# Reading a minibinder interface through its mutations

Target, a bacterial four-helix bundle protein: MTTRRFEELRVYQLSEKLADDIWKIVSEWDYMAKDTVGKQLVRAVDSVGANIAEGTGRGSYQDNRRFVRIARGSLYEVRHWLRRAYNRGLLTEDHILSTKLLLQELAPKLNAYLRSIGAQKTMTDDK

Starting design, a 64-residue minibinder: DEEEELEESIKFFDDLIDDLEDLIVRTRKRGSSSSNRRIVAFAQEQIEAFYDINEALTEAVMSL

The predicted pose of the binder on its target:
Amino acid sequence: MTTRRFEELRVYQLSEKLADDIWKIVSEWDYMAKDTVGKQLVRAVDSVGANIAEGTGRGSYQDNRRFVRIARGSLYEVRHWLRRAYNRGLLTEDHILSTKLLLQELAPKLNAYLRSIGAQKTMTDDK
Amino acid sequence: DEEEELEESIKFFDDLIDDLEDLIVRTRKRGSSSSNRRIVAFAQEQIEAFYDINEALTEAVMSL
């Protein structure tokens, strides 16, 4: 039974925190910012966790890795839209600091998670 | 641009990793000879190196 495993993954938990923090940030914006930058930013950050979760439900390690790579691409998109939000004066200093810290932790952990998928199958090497 | 080039490089090494994973699967299907086990071990070493490269490239993307 693996239906709850993804909720226990550190990369999933970090993606949820980032998504919830971004939701709170975007919720402060006026309608035009919400409907443009906000829509794109929320969609991109929700895609990070969604793709991690989808990968755990796939039937092969290769398919799981494919979805984790999509999640990594969504994380690049989050950085892009945060930069656009910053340049448009939509982020406070505290918003910038908190999101940067989460990205700095999540990106390397996502790569470490990707790398770990299927790694134990090497244990069949000679005895 | 520079970001796109880094992301294309990440995809390139991801594709190499996938090819090596396919090689591992095919080699194991041929049997567990010492030759086949050495091929698998070598492929795994290359995969680790390519992951190391992609981790550095990801850090570069996230620093732009």
């Amino acid at each position: 039974m693996t239906t709850r495993r993804f909720e226990e993954l550190r990369v999933y938990q970090l993606s949820e925190k980032l998504a919830d923090d971004i939701w709170k940030i975007v919720s402060e914006w006026d309608y035009m910012a919400k409907d443009t930058v906000g829509k794109q930013l929320v969609r991109a950050v929700d895609s990070v966790g969604a793709n991690i979760a989808e990968g755990t439900g796939r039937g092969s390690y290769q398919d799981n890795r494919r979805f984790v790579r999509i999640a990594r691409g969504s994380l690049y998109e989050v950085r892009h839209w945060l930069r656009r939000a910053y340049n448009r004066g939509l982020l406070t200093e505290d918003h910038i600091l908190s999101t940067k810290l989460l990205l700095q932790e999540l990106a390397p952990k996502l790569n470490a998670y990707l790398r770990s998928i299927g790694a134990q199958k090497t244990m069949t090497d000679d005895k | 641009d520079e970001e796109e080039e880094l992301e294309e490089s990440i995809k390139f090494f991801d594709d190499l990793i996938d090819d090596l994973e396919d090689l591992i699967v095919r080699t194991r299907k041929r049997g567990s000879s010492s030759s086949n086990r050495r091929i698998v071990a070598f492929a795994q070493e290359q995969i680790e190196a390519f992951y190391d490269i992609n981790e550095a490239l990801t850090e570069a993307v996230m620093s732009l």

The site is a helical surface rich in arginine. The binder's first helix sets acidic side chains against target R65, R69, R72, R79 and R83, while its second helix does the same at target R115. Both helices lean on the aromatic ring of target Y76.

All structures here are modeled, and all effects on binding are computed estimates that no experiment has tested. Each round mutates the best design so far, the incumbent, and is judged against it.

## Round 1: Y51R

Problem: Binder Y51, on the second helix, rests against target L114 and R115. What happens with arginine there?

Solution: The variant is predicted to bind far worse, and the model cannot place it reliably. Arginine probably sacrifices ring packing while bringing positive charge beside target R115.

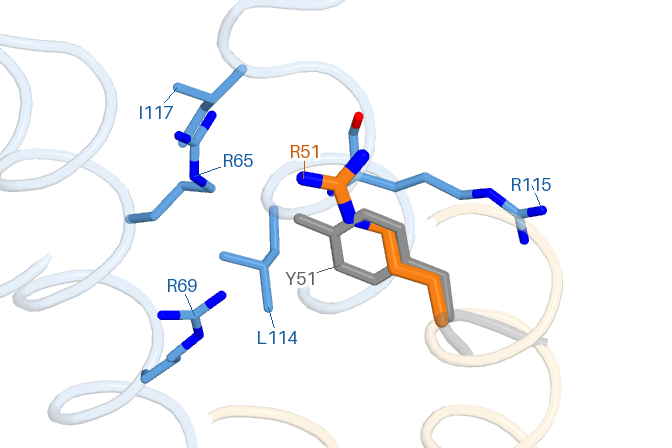
Y51R is overlaid on the earlier pose near target L114 and R115, with the old side chain gray, the new one orange and target residues blue. Here and below, any dashes link polar atoms that lie close in one sampled model; the text follows the consensus of the predictions, so the two can differ.

## Round 2: D18E

Problem: Binder D18, on the first helix, forms a salt bridge with target R69. How does the longer glutamate compare?

Solution: The calculation strongly disfavors it, and no dependable complex emerges. Since the charge is unchanged, the reach of the carboxylate seems to matter.

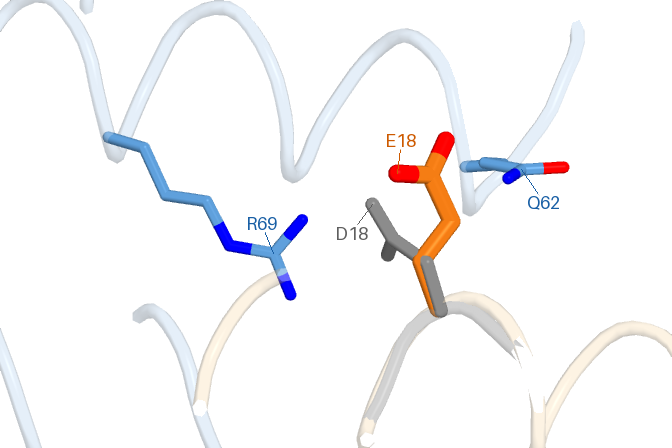
D18E is laid onto the earlier pose beside target Q62 and R69.

## Round 3: E2L, Y51H and V61I

Problem: Binder E2 has no steady partner, Y51 meets target L114 and R115, and V61 touches target Y76 while its backbone hydrogen-bonds to R79. What do these mutations do together?

Solution: A much weaker binder is expected, with no clear placement. The smaller ring at position 51 may pack poorly, but this round cannot separate the mutations.

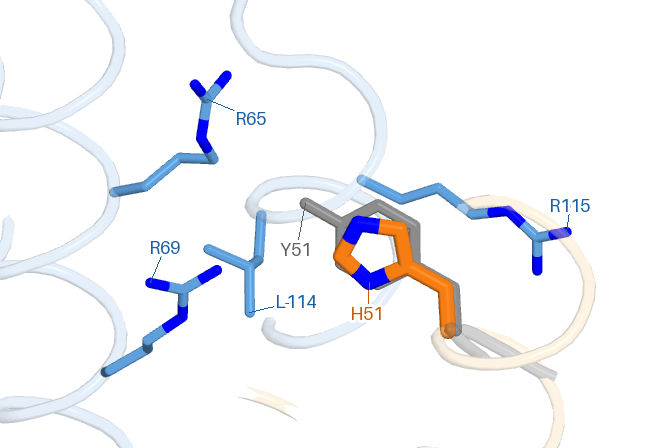
Y51H is superimposed on the earlier pose near target L114 and R115.

## Round 4: E7F, I10W and T58V

Problem: Binder E7 and I10 lie against target Y76, and binder T58 hydrogen-bonds to target Y76 and N111. How does a more hydrophobic set fare?

Solution: It is far inferior by the score, and its binding geometry is uncertain. The added rings could crowd target Y76, and valine lacks threonine's hydroxyl. Either or both might be responsible.

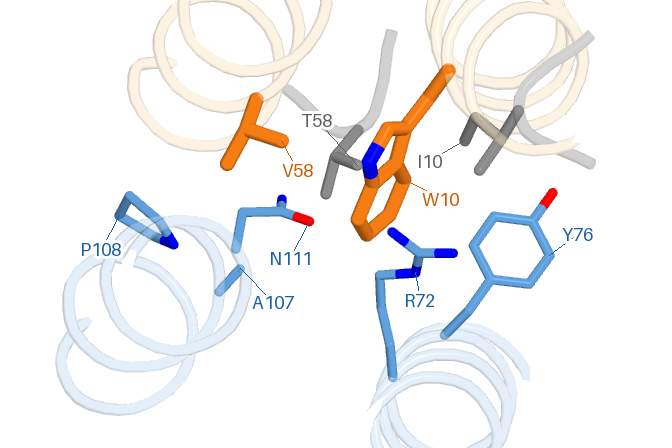
T58V and I10W appear with target R72, Y76 and N111.

## Round 5: I10Y

Problem: Binder I10 contacts target Y76 from the first helix. What if it alone becomes tyrosine?

Solution: This design is predicted to bind worse and has no trustworthy pose. Neighboring rings can stack, but this position may lack the room.

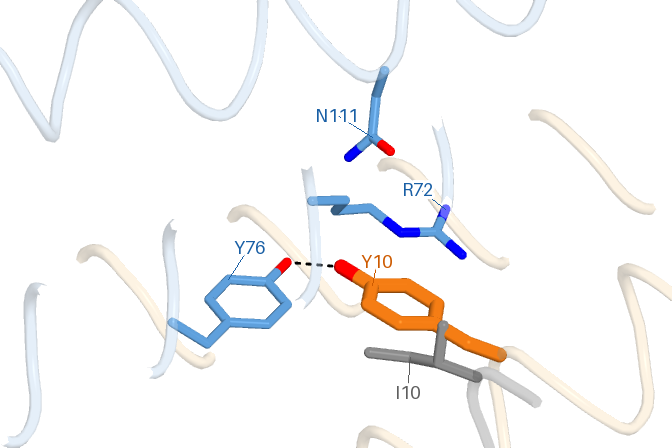
I10Y is shown with target R72, Y76 and N111.

## Round 6: M62E

Problem: Binder M62, late in the second helix, nestles among target Y76, R79 and L103. What does glutamate do here?

Solution: It is heavily disfavored by the calculation, which finds no convincing arrangement. Despite nearby target R79, burying a charge against leucine and a tyrosine ring is probably costly.

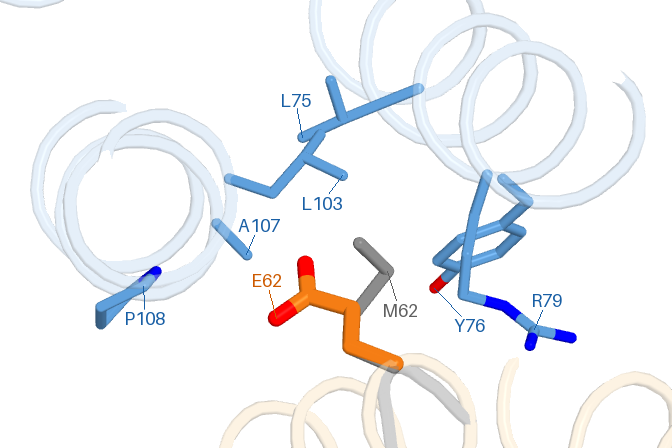
M62E is overlaid on the earlier pose among target Y76, R79, L103 and A107.

## Round 7: I10D, Q44T and E55Y

Problem: Binder I10 touches target Y76, Q44 has no consistent contact, and E55 lies against target N111 while pairing with R115. What follows from changing all three?

Solution: The variant is expected to be a far weaker binder and cannot be positioned with confidence. Losing nonpolar contact at position 10 or the salt bridge at 55 could explain this, though neither is isolated. The starting design remains the incumbent.

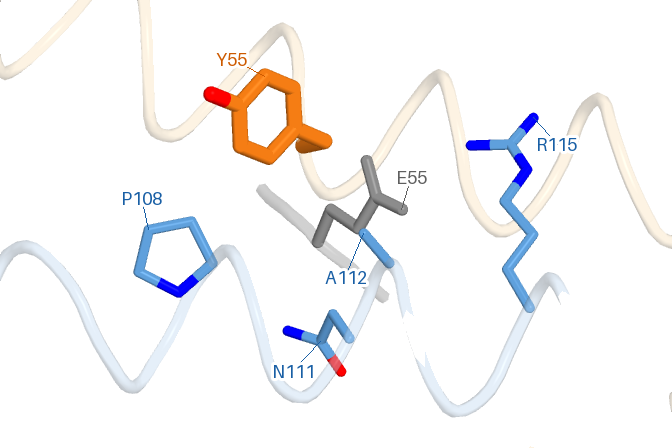
E55Y is laid onto the earlier pose near target N111 and R115.

## Round 8: V61I

Problem: Binder V61 sits against target Y76, with a backbone hydrogen bond to target R79. How does isoleucine fare on its own?

Solution: It is predicted to bind better, and V61I joins the incumbent. The same contacts persist, so the extra methylene may simply fill the space beside target Y76 more snugly.

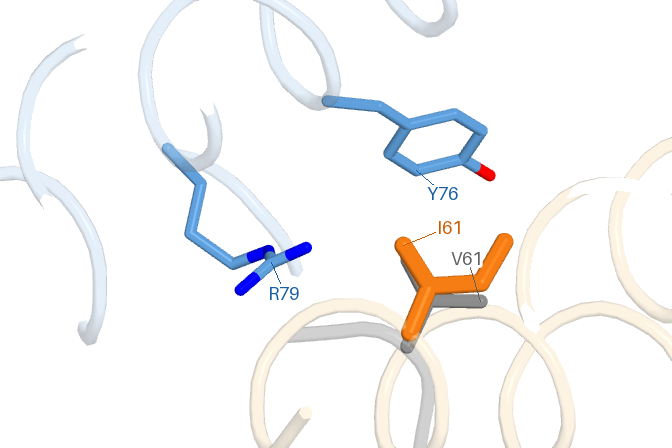
V61I is shown beside target Y76 and R79.

## Round 9: Y51H

Problem: Binder Y51 still rests on target L114 and R115. What does histidine alone do?

Solution: By the score it is far inferior, and no reliable pose results. Histidine probably offers too little ring surface. This mutation could account for round 3 without any contribution from E2L.

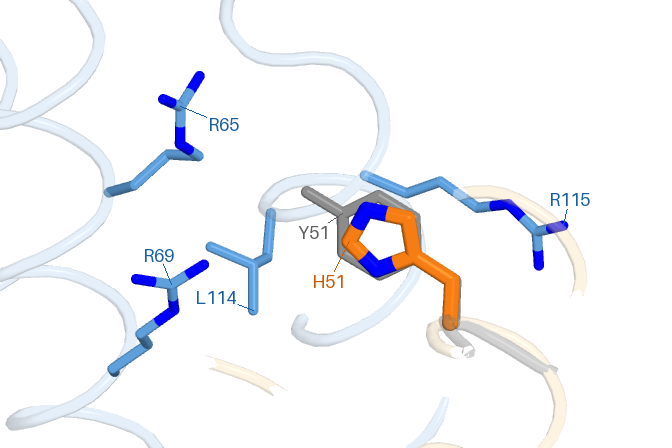
Y51H is overlaid on the earlier pose with target R65, R69, L114 and R115.

## Round 10: M62L

Problem: Binder M62 now touches target Y76, R79, L103 and A107. How does leucine, also hydrophobic, compare?

Solution: A weaker binder is expected. L62 keeps contact only with target R79, suggesting that a shorter, branched chain cannot reach where flexible methionine does.

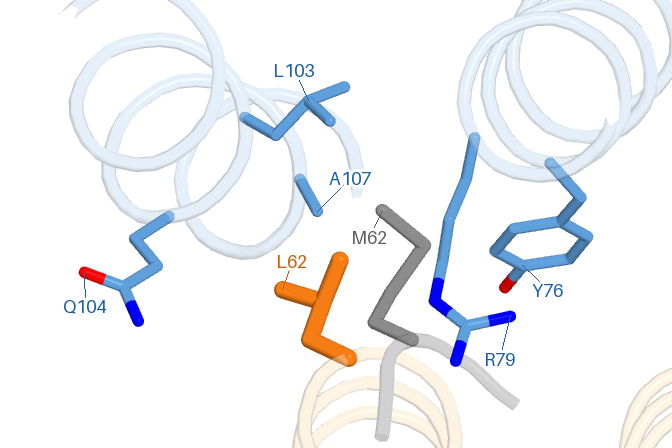
M62L appears among target Y76, R79, L103 and A107.

## Round 11: T58S

Problem: Binder T58, on the second helix, hydrogen-bonds to target Y76 and N111 and also presses against that tyrosine. What does removing its methyl group do?

Solution: The calculation favors serine, and T58S is carried forward. S58 gives up the packing but retains the hydrogen bonds, so the hydroxyl appears to be the important part. The contacts do not explain the gain itself.

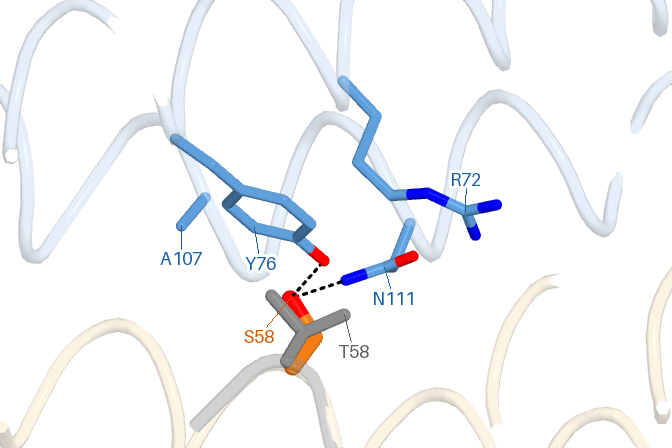
T58S is shown with target Y76 and N111.

## Round 12: R28K

Problem: In the incumbent, binder R28 on the first helix hydrogen-bonds to target T122. What changes with lysine?

Solution: Predicted binding is about the same, and the incumbent stays. K28 loses that bond and only grazes target Q120. Another long, positive side chain seems adequate in this design.

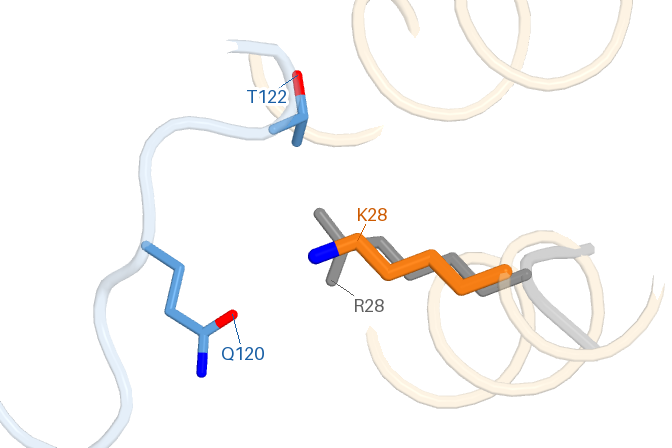
R28K appears near target Q120 and T122.

## Round 13: Y51H

Problem: With S58 in place, binder Y51 leans only on target R115. How does histidine fare in this setting?

Solution: Again it is predicted to bind far worse, without a settled placement. Tyrosine's broad ring against the arginine may be valuable even without contact with target L114.

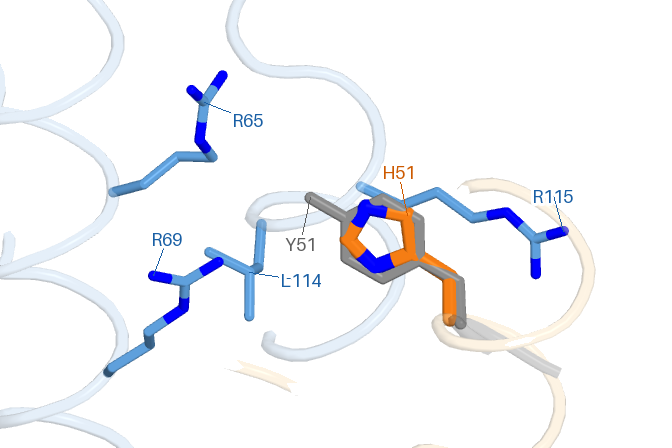
Y51H is superimposed on the earlier pose beside target L114 and R115.

## Round 14: E7W, I61W and L64W

Problem: Binder E7 and I61 touch target Y76, and the backbones of I61 and terminal L64 hydrogen-bond to target R79. What happens with tryptophan at each?

Solution: The combination is strongly disfavored by the calculation. Yet those contacts survive, while W7 adds target G73 and W61 adds packing against target R79. The contacts leave the result unexplained, although strain from the bulky rings is possible.

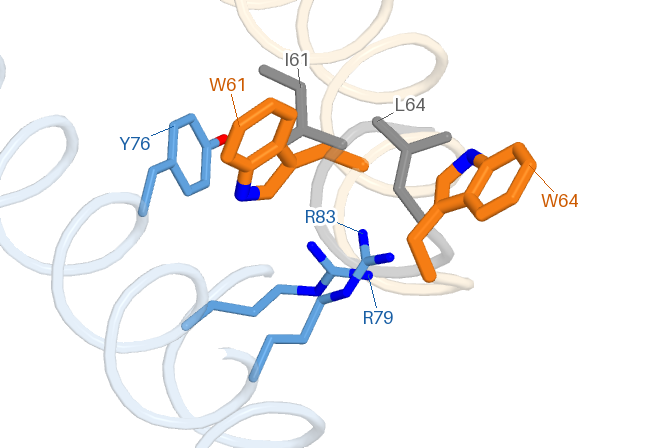
I61W and L64W are shown with target Y76, R79 and R83.

## Round 15: Q44R

Problem: Binder Q44, on the second helix, now lies against target M123. What does arginine do?

Solution: The two designs are about level by the score, so Q44 stays. R44 finds no lasting partner, which suggests that the contact with target M123 contributes little here.

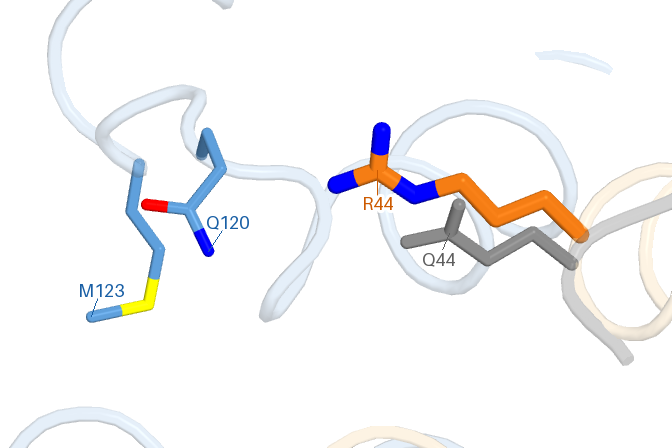
Q44R appears near target Q120 and M123.

## Round 16: M62L

Problem: Binder M62 still meets target Y76, R79, L103 and A107. How does leucine fare with serine one turn away at position 58?

Solution: It is predicted to bind worse. L62 touches target R79 and A107 but, as before, misses Y76 and L103, again pointing to insufficient reach.

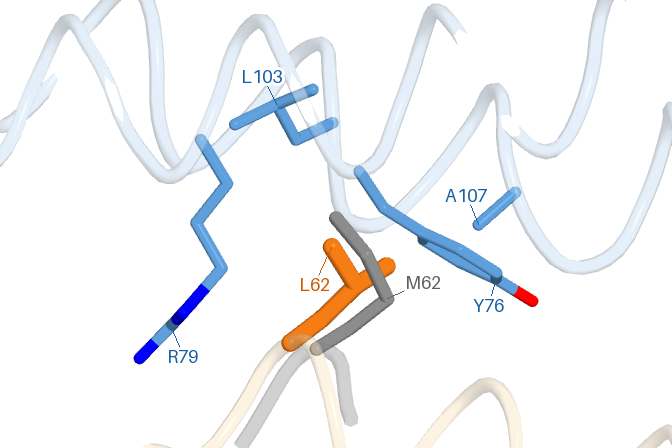
M62L is drawn with target Y76, R79, L103 and A107.

## Round 17: I10V, E21A and S58T

Problem: Binder I10 rests on target Y76, E21 only brushes target R65, and S58 hydrogen-bonds to target Y76 and N111. What comes of shortening the first two and restoring threonine?

Solution: The result is superior by the score and becomes the incumbent. V10 lightly touches target R72 and Y76, A21 grazes target T122, and T58 keeps the hydrogen bonds while regaining packing against Y76. Elsewhere, binder E3 gains a hydrogen bond to target H80 and binder Q44 meets target T122, while binder M62 loses target A107.

A small shift in seating may underlie the gain. No single mutation can take the credit, particularly since serine is favored over threonine in round 11.

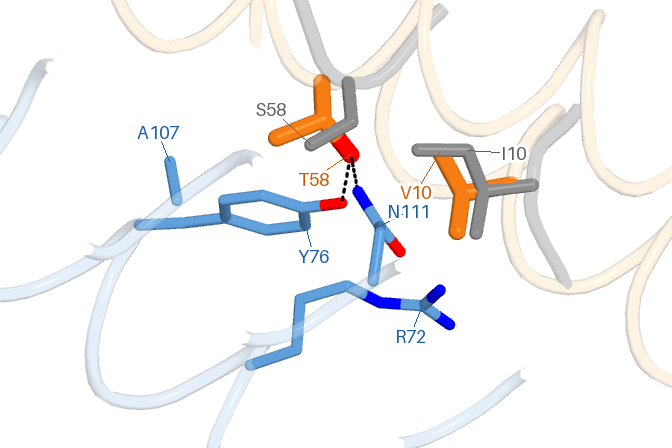
S58T and I10V appear with target R72, Y76 and N111.

## Round 18: R28T

Problem: Binder R28 now hydrogen-bonds to the backbone of target K121. How does threonine compare?

Solution: A far weaker binder is expected, and the model yields no credible complex. Unlike the lysine tolerated earlier, threonine is short, neutral and less suited to a helix, any of which might matter.

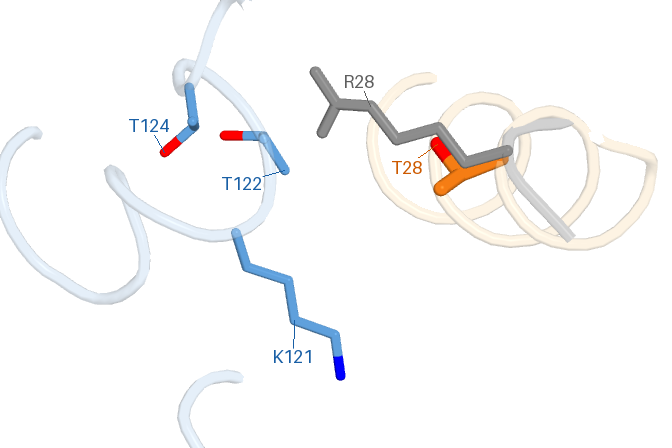
R28T is laid onto the earlier pose near target K121, T122 and T124.

## Round 19: Q44R

Problem: Binder Q44 now lies against target T122 and M123 and hydrogen-bonds to the T122 backbone. What does arginine do in this incumbent?

Solution: It is predicted to bind far worse and is not kept. The binder adopts a different pose, where R44 hydrogen-bonds to target Y86 and forms a salt bridge with target E93. Glutamine is more engaged than in round 15, which probably makes its replacement costlier.

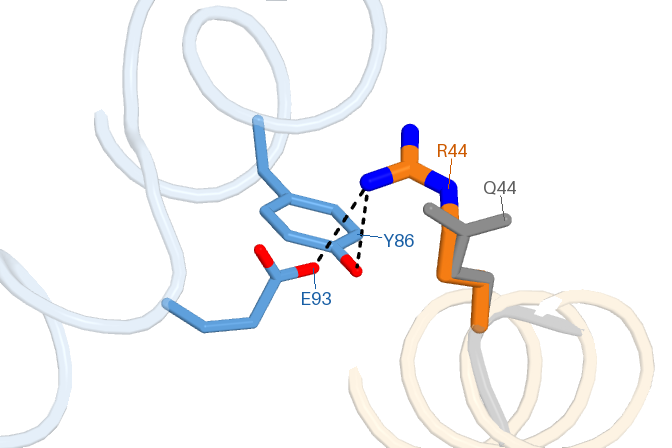
Q44R is shown near target Y86 and E93, with the old binder laid onto the new pose.

## The final design

The best design comes from round 17 and is predicted to bind far better than the start. It carries I10V, E21A and V61I, with position 58 back at threonine.

Final sequence: DEEEELEESVKFFDDLIDDLADLIVRTRKRGSSSSNRRIVAFAQEQIEAFYDINEALTEAIMSL

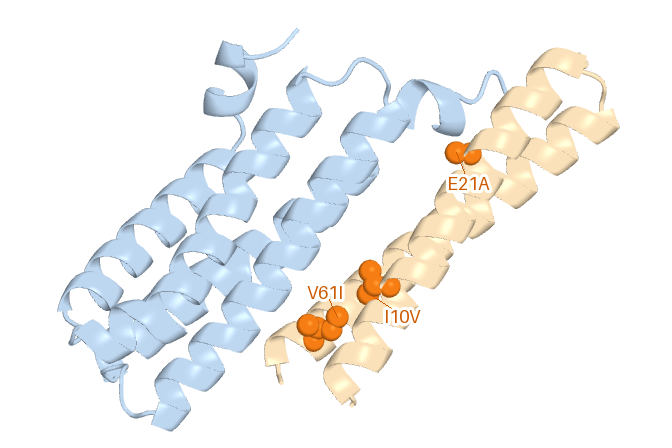
The final complex shows the target in pale blue and the binder in pale orange, with the side chains changed by I10V, E21A and V61I as orange spheres.

## What this target wants

The predictions favor acidic side chains facing the target's arginines: binder D14 and D18 toward R65, R69 and R72, and binder E48, D52 and E55 around R115. Only D18 is tested alone, and there aspartate is strongly preferred to glutamate. Beside target R115, binder position 51 favors tyrosine over histidine or arginine.

Around target Y76, the calculation rewards isoleucine at binder position 61, methionine reaching target L103 from 62, and a small hydroxyl side chain at 58 that bonds to target Y76 and N111. A modest aliphatic residue suits position 10. Near target K121 to M123, the final pose favors glutamine at binder position 44 and a long, positive side chain at 28.

The predictions argue against added aromatic bulk around target Y76 and against glutamate or leucine at binder position 62. They also suggest rechecking each mutation in its current setting, since Q44R is neutral in one incumbent and strongly disfavored in the next.